# Mutating a minibinder against a Pseudonocardiaceae monooxygenase family protein

A lone phenylalanine stood out at the binding site, the only aromatic side chain on a surface rich in glutamate and aspartate. It belonged to the target, an antibiotic biosynthesis monooxygenase family protein from Pseudonocardiaceae.

Target sequence: MIVLVNKMTVLGSAETYERLYERAGRYMEEQPGLIRYQLARSQKQPDVYFNVAEWETAEAFEQAARGERFAELLADLTGLVESDQDVYQVVFEGAPTSGE

Starting design, a 93-residue minibinder: MSEKELIRLFIDAVERFIELVENGASEEALQEVLDEIYEIRDRLKNNSQVSMIAIKAGVLFEYGPKNPYIREKYLEILKNQVDRLRKRLEAED

A model of the two together, with the target as the first chain:
Amino acid sequence: MIVLVNKMTVLGSAETYERLYERAGRYMEEQPGLIRYQLARSQKQPDVYFNVAEWETAEAFEQAARGERFAELLADLTGLVESDQDVYQVVFEGAPTSGE
Amino acid sequence: MSEKELIRLFIDAVERFIELVENGASEEALQEVLDEIYEIRDRLKNNSQVSMIAIKAGVLFEYGPKNPYIREKYLEILKNQVDRLRKRLEAED
């Protein structure tokens, strides 16, 4: 399992960015190997977002990212955000014991 | 060869790839440079920035010829990503 963390600074309309990102998210939801993802907006810096996505393998993400539909979605975001993305290995994780 | 030297070779290969795409080079010429990009990427397997750029180069190679929107935007993306990688490398000096 890998974790993709993408810090994105919106250069224009945050509403436009969220709509475009939602379309990318719907595409990724259909791809093999996606575990879950979140898009979070900074309360202190409202033009800053973090995308956190969990994938079963780096290869699964690469296959999803190689798709023509994703390429068009990423192209739509060009010039709208500054992106700083990195890949993390999970060191450990936990969940609340409530809700067993 | 040091990791820094490999990153410089990677950057140079991607820049050559970009120039060849912009100049309408043959698929064979583009494939040769893309293979070089992948070979250097494999020697930098723990560098996510390099891996992400290599993915985008592959997308440009595969879809750029038949999709002008992808071609235009992925050329812009690659140039920006390579520039950021170069600046990060220089900041380590």

The binder met the target mainly through its helices 3 and 4 and the loop between them. Each step mutated the best design so far and was compared with it. All structures and binding effects were computed, and none was measured.

## Step 1: M52F

Binder Met52, in helix 3, lay against target Phe61 and Gln85. For the binder carrying M52F, the predicted association with the target was favored over that of the starting design. The new ring kept those partners and reached target Leu4, Asp86 and Val87, while binder Gln49 gained a hydrogen bond to the target's Gln85 backbone. A broader, stiffer side chain probably filled the space between the target's helix and strands more fully. M52F was carried forward.

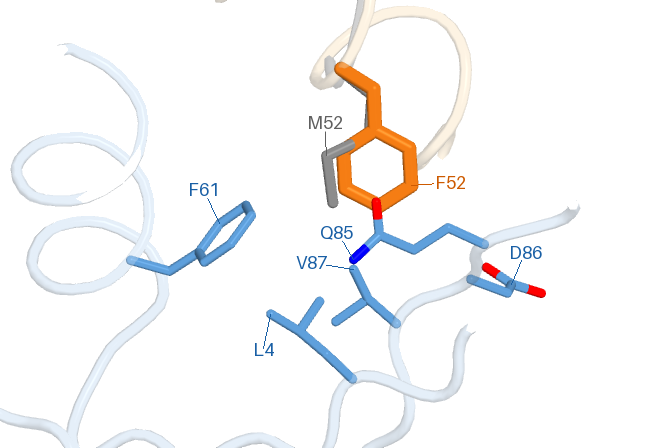
M52F with target Leu4, Phe61, Gln85, Asp86 and Val87, showing the old side chain in gray, the new one in orange and the target's residues in blue. Dashes in these pictures mark polar contacts in a single prediction; the text goes by what most predictions agree on, which may be fewer bonds.

## Step 2: V59A and Y74F

Binder Val59, in helix 3, touched target Arg66, and Tyr74, in helix 4, touched target Ala71. Together, V59A and Y74F tended to worsen modelled binding and were dropped. Ala59 made no lasting contact. Phe74 kept Ala71 and added target Leu74, which binder Ile77 stopped touching. Lost packing against Arg66 may have mattered, but the mutations were not tested separately.

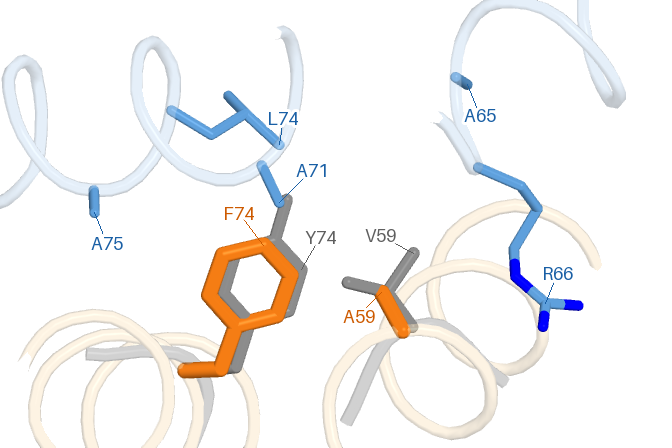
V59A and Y74F with target Ala65, Arg66, Ala71, Leu74 and Ala75.

## Step 3: E62P

Binder Glu62, in helix 3, formed a salt bridge with target Arg66. According to the prediction, E62P made the binder far worse at holding the target, and it was discarded. The variant could not be placed reliably on the target. Proline removes the charge and lacks the backbone amide hydrogen that helices rely on, so it may have distorted helix 3.

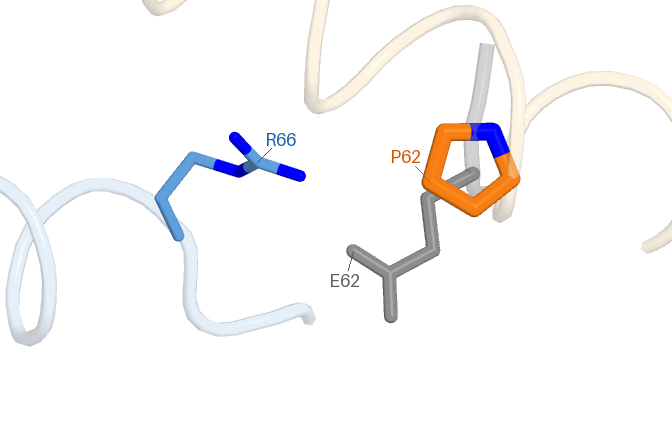
E62P with target Arg66, the variant superimposed on the earlier design's pose.

## Step 4: S48E and Q49M

In helix 3, binder Ser48 hydrogen-bonded to target Asp86 and touched Val87, while binder Gln49 bonded to the target's Gln85 backbone. S48E with Q49M was likely a large setback, by the calculation, and was not kept. Neither new residue held a contact, the binder shifted, and its salt bridge to target Arg66 opened. Repulsion between Glu48 and Asp86 and loss of the backbone bond were both plausible causes.

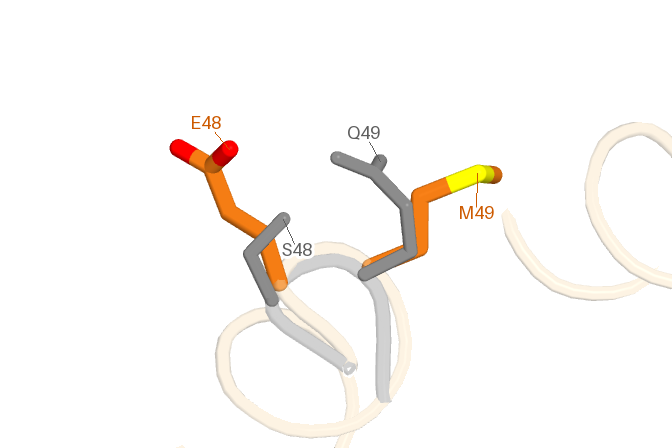
S48E and Q49M, the old binder superimposed on the new pose, with no target residue near enough to draw.

## Step 5: Y63N

Binder Tyr63, in helix 3, hydrogen-bonded to the backbone of target Arg66 and covered Gly67 and Glu68. With Y63N, the computed association was disfavored relative to the best design so far, so tyrosine stayed. Asn63 touched only Glu68, and binder Ile55 lost Arg66. Asparagine was probably too small to cover this turn of the target.

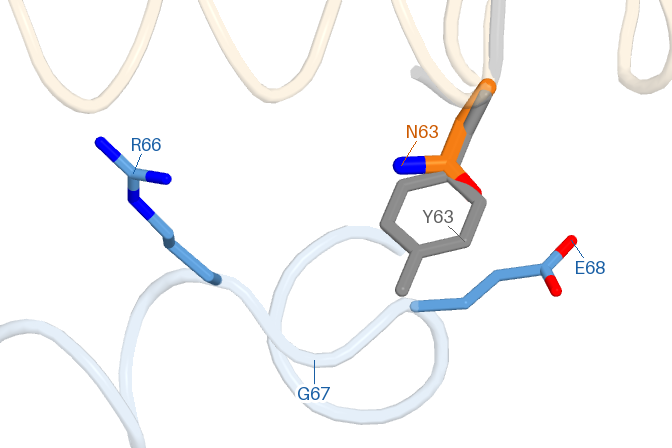
Y63N with target Arg66, Gly67 and Glu68.

## Step 6: F52K

Binder Phe52 sat among target Leu4, Phe61, Gln85, Asp86 and Val87. F52K worsened predicted binding sharply and was rejected. No trustworthy arrangement of the complex emerged. Lysine would have had to give up water around its charge to enter this partly nonpolar spot, a cost that nearby Asp86 apparently could not repay.

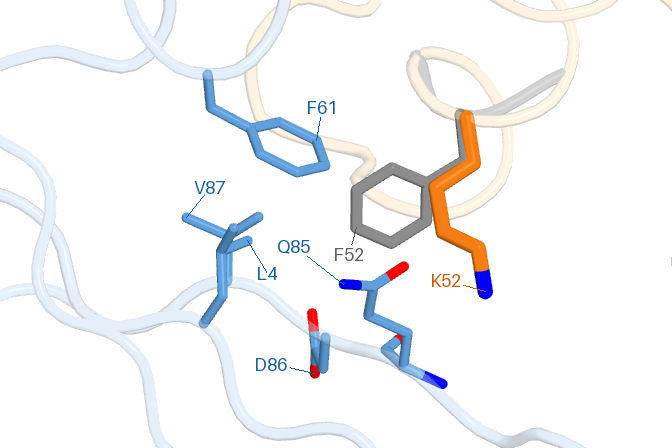
F52K with target Leu4, Phe61, Gln85, Asp86 and Val87, the variant superimposed on the earlier design's pose.

## Step 7: Q49L and Y74N

Binder Gln49 bonded to the target's Gln85 backbone, and binder Tyr74 rested on target Ala71. According to the prediction, Q49L with Y74N made the binder much worse at holding the target. Leu49, whose side chain cannot hydrogen-bond, had no stable partner. Asn74 bonded to the Ala71 backbone, but binder Asn67 and Arg84 lost their bonds to target Glu68 and the Ser83 backbone, respectively. Either the missing amide at 49 or the missing ring at 74 could have been responsible. Neither mutation was kept.

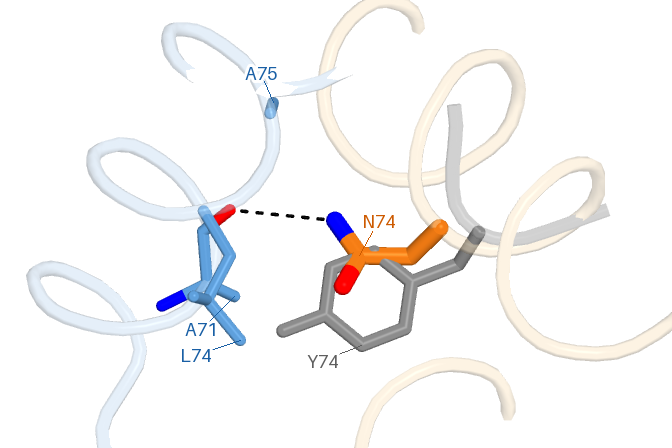
Y74N with target Ala71, Leu74 and Ala75.

## Step 8: S51F and N80H

Binder Ser51, in helix 3, and Asn80, in helix 4, had no persistent target contacts. In the model, S51F with N80H was likely an improvement. Phe51 settled against target Ala58, Phe61 and Glu62, and His80 hydrogen-bonded to target Glu82. Binder Arg41 gained a salt bridge to target Glu62 and binder Ile55 reached Phe61, although Phe52 and Ile70 lost target Leu4 and Glu68, respectively. Recruiting idle positions probably helped by widening the interface, but the credit could not be divided. Both mutations were carried forward with M52F.

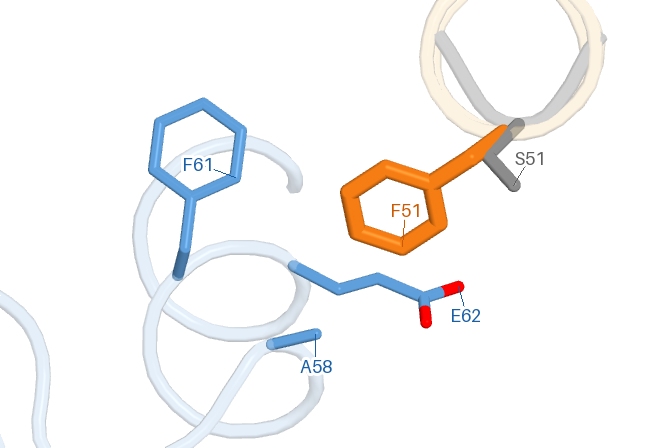
S51F with target Ala58, Phe61 and Glu62.

## Step 9: R88G

Binder Arg88, late in helix 4, formed a salt bridge with target Asp84. For the binder carrying R88G, the predicted association was on par with the best design so far. Gly88 made no contact, suggesting that the bridge was worth little, as is common for ion pairs exposed to water. The mutation was not adopted.

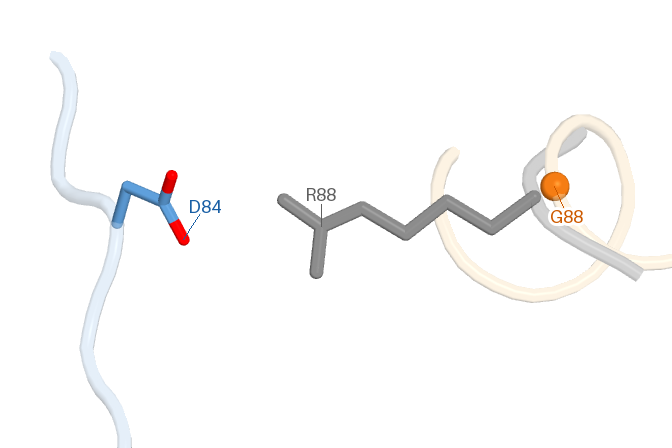
R88G with target Asp84.

## Step 10: N67K

Asn67, in the binder's loop, hydrogen-bonded to target Glu68 and Glu72. N67K tended to leave computed binding alone and was not kept. Lys67 formed salt bridges with the same glutamates. Binder Tyr74 gained target Leu74, while binder Tyr69 lost its bond to the target's Asp76 backbone. The cost of ordering and desolvating lysine may have offset the charge attraction.

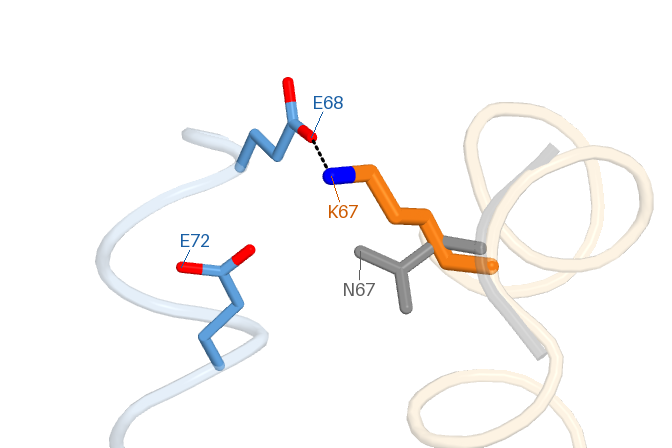
N67K with target Glu68 and Glu72.

## Step 11: G58Y

Binder Gly58, in helix 3, only grazed target Arg66. According to the prediction, G58Y made the binder no better or worse at holding the target, and glycine stayed. Tyr58 lay against Arg66, and binder Tyr38 bonded to target Glu62. However, Arg66 lost its packing with binder Ile55 and its salt bridge with binder Glu62, so the ring seemed to exchange old contacts for new ones.

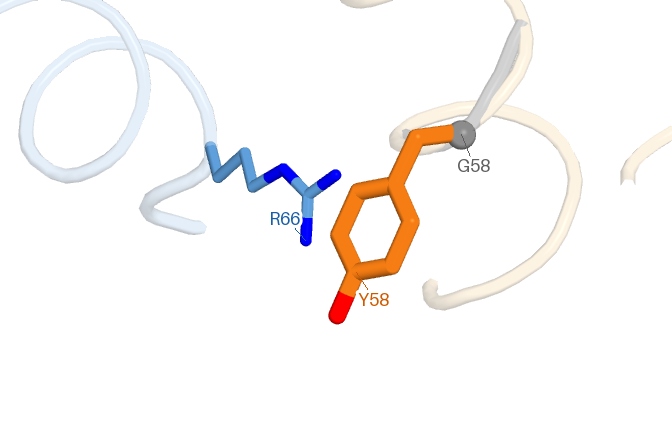
G58Y with target Arg66.

## Step 12: R88Y

Binder Arg88 was still paired with target Asp84. R88Y was likely a wash, as modelled, and was set aside. Tyr88 found no steady partner, while binder Phe52 regained target Leu4. As with glycine, the result suggested that position 88 contributed little.

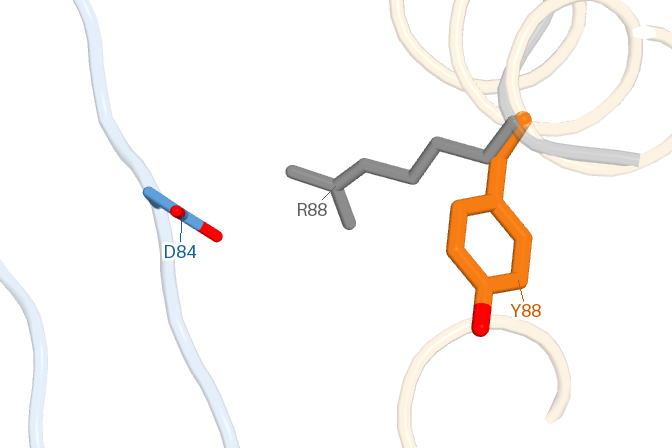
R88Y with target Asp84.

## Step 13: F52R

Binder Phe52 now touched target Phe61, Gln85, Asp86 and Val87. With F52R, the predicted association was strongly disfavored relative to the best design so far, and the mutation was dropped. Arg52 held no contact and the binder moved, separating its Ser48, Gln49 and Phe51 from target Asp86, Gln85 and Phe61, respectively. Like lysine, arginine probably could not bury its charge here.

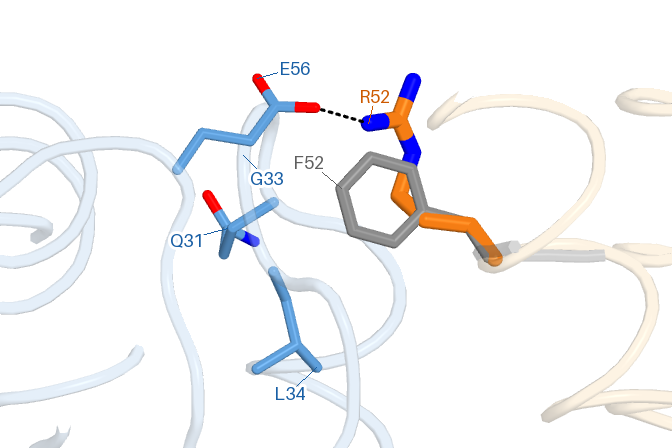
F52R with target Gln31, Gly33, Leu34 and Glu56, the old binder superimposed on the new pose.

## Step 14: R43Q and G58S

Binder Arg43, in helix 2, had no regular target contact, and Gly58 just brushed target Arg66. R43Q with G58S tended to leave predicted binding unchanged, and neither was kept. Gln43 stayed unengaged. Ser58 hydrogen-bonded to Arg66, but binder Tyr38 switched from Arg66 to target Glu62, and binder Ile55 lost Arg66. Gains and losses around this arginine again appeared to cancel.

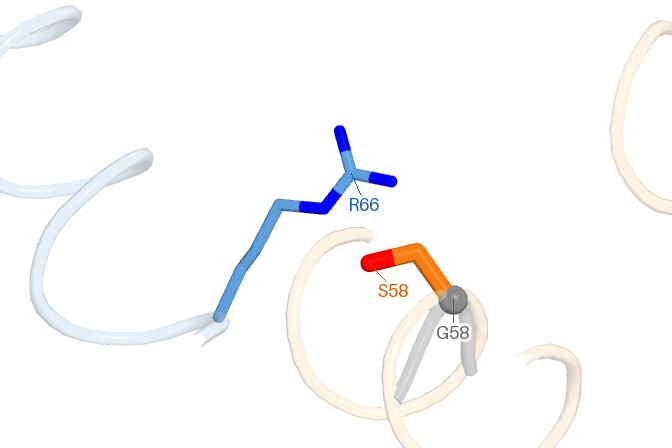
G58S with target Arg66.

## Step 15: F52L and I70R

Binder Phe52 spanned target Phe61 and the strand from Gln85 to Val87, and Ile70, in helix 4, touched target Ala71 and Glu72. According to the prediction, F52L with I70R made the binder worse at holding the target, so both were discarded. Leu52 kept the ring's partners except target Asp86. Arg70 touched target Ala75 and formed salt bridges with Glu72 and Asp76, while binder Asn67 lost its hydrogen bonds. Reduced packing at 52 or disturbance of the loop may have outweighed the new bridges.

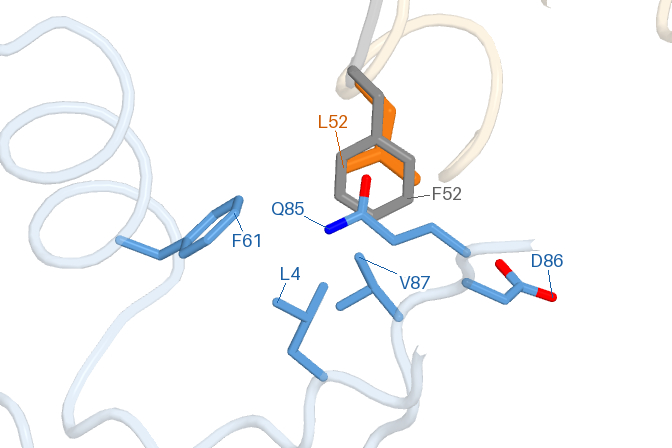
F52L with target Leu4, Phe61, Gln85, Asp86 and Val87.

## Step 16: S48K

Binder Ser48 hydrogen-bonded to target Asp86 and nestled against it and Val87. S48K was likely a setback in the model and was not adopted. Lys48 touched only Val87, forming no salt bridge with Asp86, although binder Phe52 regained target Leu4. The position seemed to suit a short hydrogen-bonding residue more than a long charged one, which also fit the variant containing S48E.

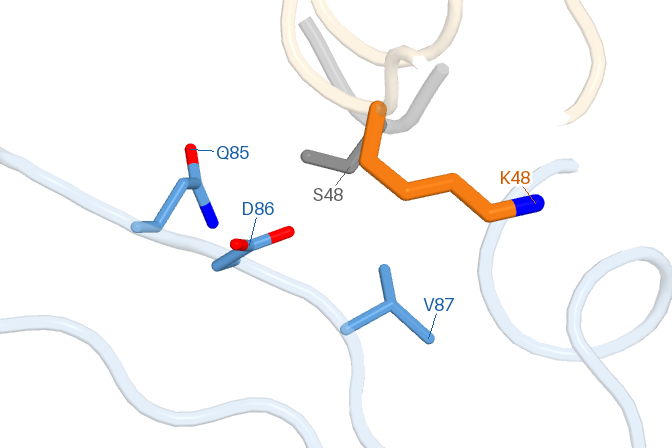
S48K with target Gln85, Asp86 and Val87.

## Step 17: N67S

Binder Asn67 bonded to target Glu68 and Glu72. For the binder carrying N67S, the computed association was level with the best design so far, and asparagine stayed. Ser67 made no lasting contact. Binder Tyr63 lost its bond to the target's Arg66 backbone and Ile70 lost Glu72, while binder Tyr74 gained target Leu74. The contacts did not readily explain why these losses cost so little.

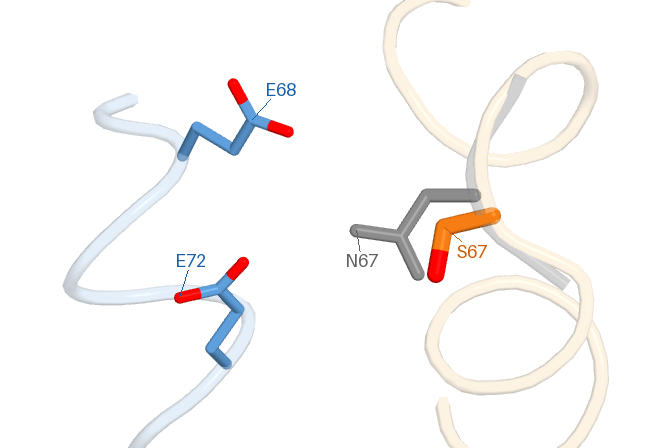
N67S with target Glu68 and Glu72.

## Step 18: Y63W

Binder Tyr63 lay over target Gly67 and Glu68 and bonded to the Arg66 backbone. Y63W tended to leave modelled binding where it was and was not carried forward. Trp63 kept the backbone bond and the Glu68 contact. Binder Phe51 gained target Val87, while Ile55 and Ile77 lost target Ala65 and Leu74, respectively. Another large ring with a hydrogen-bond donor could apparently stand in where asparagine could not.

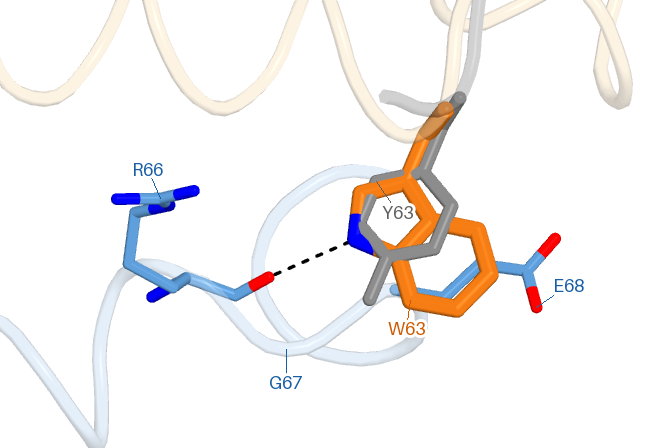
Y63W with target Arg66, Gly67 and Glu68.

## Step 19: I55H and I77A

Binder Ile55, in helix 3, contacted target Phe61, Glu62, Ala65 and Arg66, and Ile77, in helix 4, contacted target Leu74. According to the prediction, I55H with I77A made the binder far worse at holding the target, and the pair was rejected. His55 bonded to the Ala65 backbone and still touched Ala65 and Arg66, but left Phe61 and Glu62. Ala77 only skimmed target Thr78, and binder Tyr38, Ser48 and Gln49 also lost contacts. Weaker nonpolar packing was a likely cause, though neither mutation was isolated.

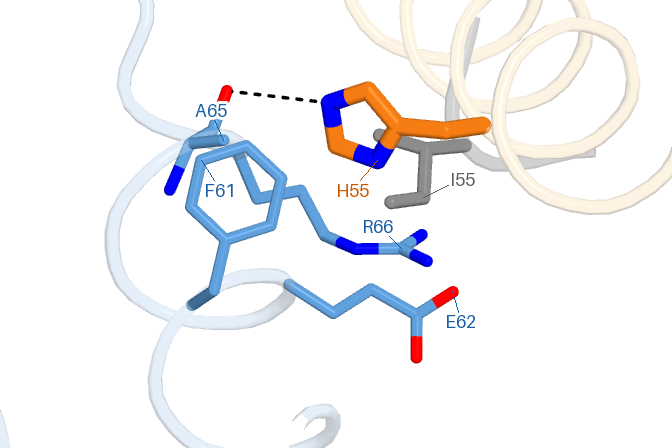
I55H with target Phe61, Glu62, Ala65 and Arg66.

## The resulting design

The best design overall came from step 8 and carried S51F, M52F and N80H. It was predicted to bind better than the starting design, and its interface was modelled with confidence.

Final sequence: MSEKELIRLFIDAVERFIELVENGASEEALQEVLDEIYEIRDRLKNNSQVFFIAIKAGVLFEYGPKNPYIREKYLEILKHQVDRLRKRLEAED

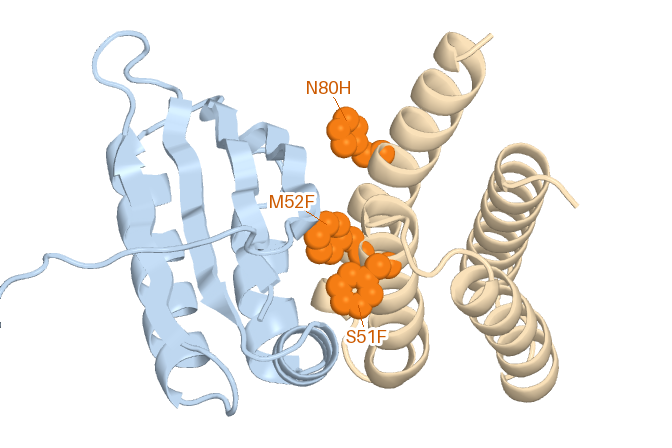
The whole final complex, with the target in pale blue, the binder in pale orange and the side chains changed by S51F, M52F and N80H as orange spheres.

## What this target wants from a binder

The predictions favored a nonpolar cluster on binder helix 3 around target Phe61. The clearest evidence was at position 52, where phenylalanine outperformed methionine. Phe51 and Ile55 completed the cluster, and on helix 4, Tyr74, Ile77 and His80 met target Ala71, Leu74 and Glu82, respectively. Support for these other residues, and for Val59, came only from paired mutations.

Beside the cluster, the predictions favored a small hydrogen-bond donor at binder position 48, facing target Asp86, and less certainly a glutamine at 49 to reach the target's Gln85 backbone. Position 63 suited a large aromatic residue, either tyrosine or tryptophan. Binder positions 58, 67 and 88 tolerated the substitutions tried without any predicted gain.

The predictions argued against positive charge at 52, long charged side chains at 48, proline at 62, a small polar residue at 63, and giving up the isoleucines at 55 and 77 together. Although the site was acidic, no variant with an added lysine or arginine improved predicted binding. Close nonpolar packing flanked by well-placed hydrogen bonds appeared to matter more than extra complementary charge.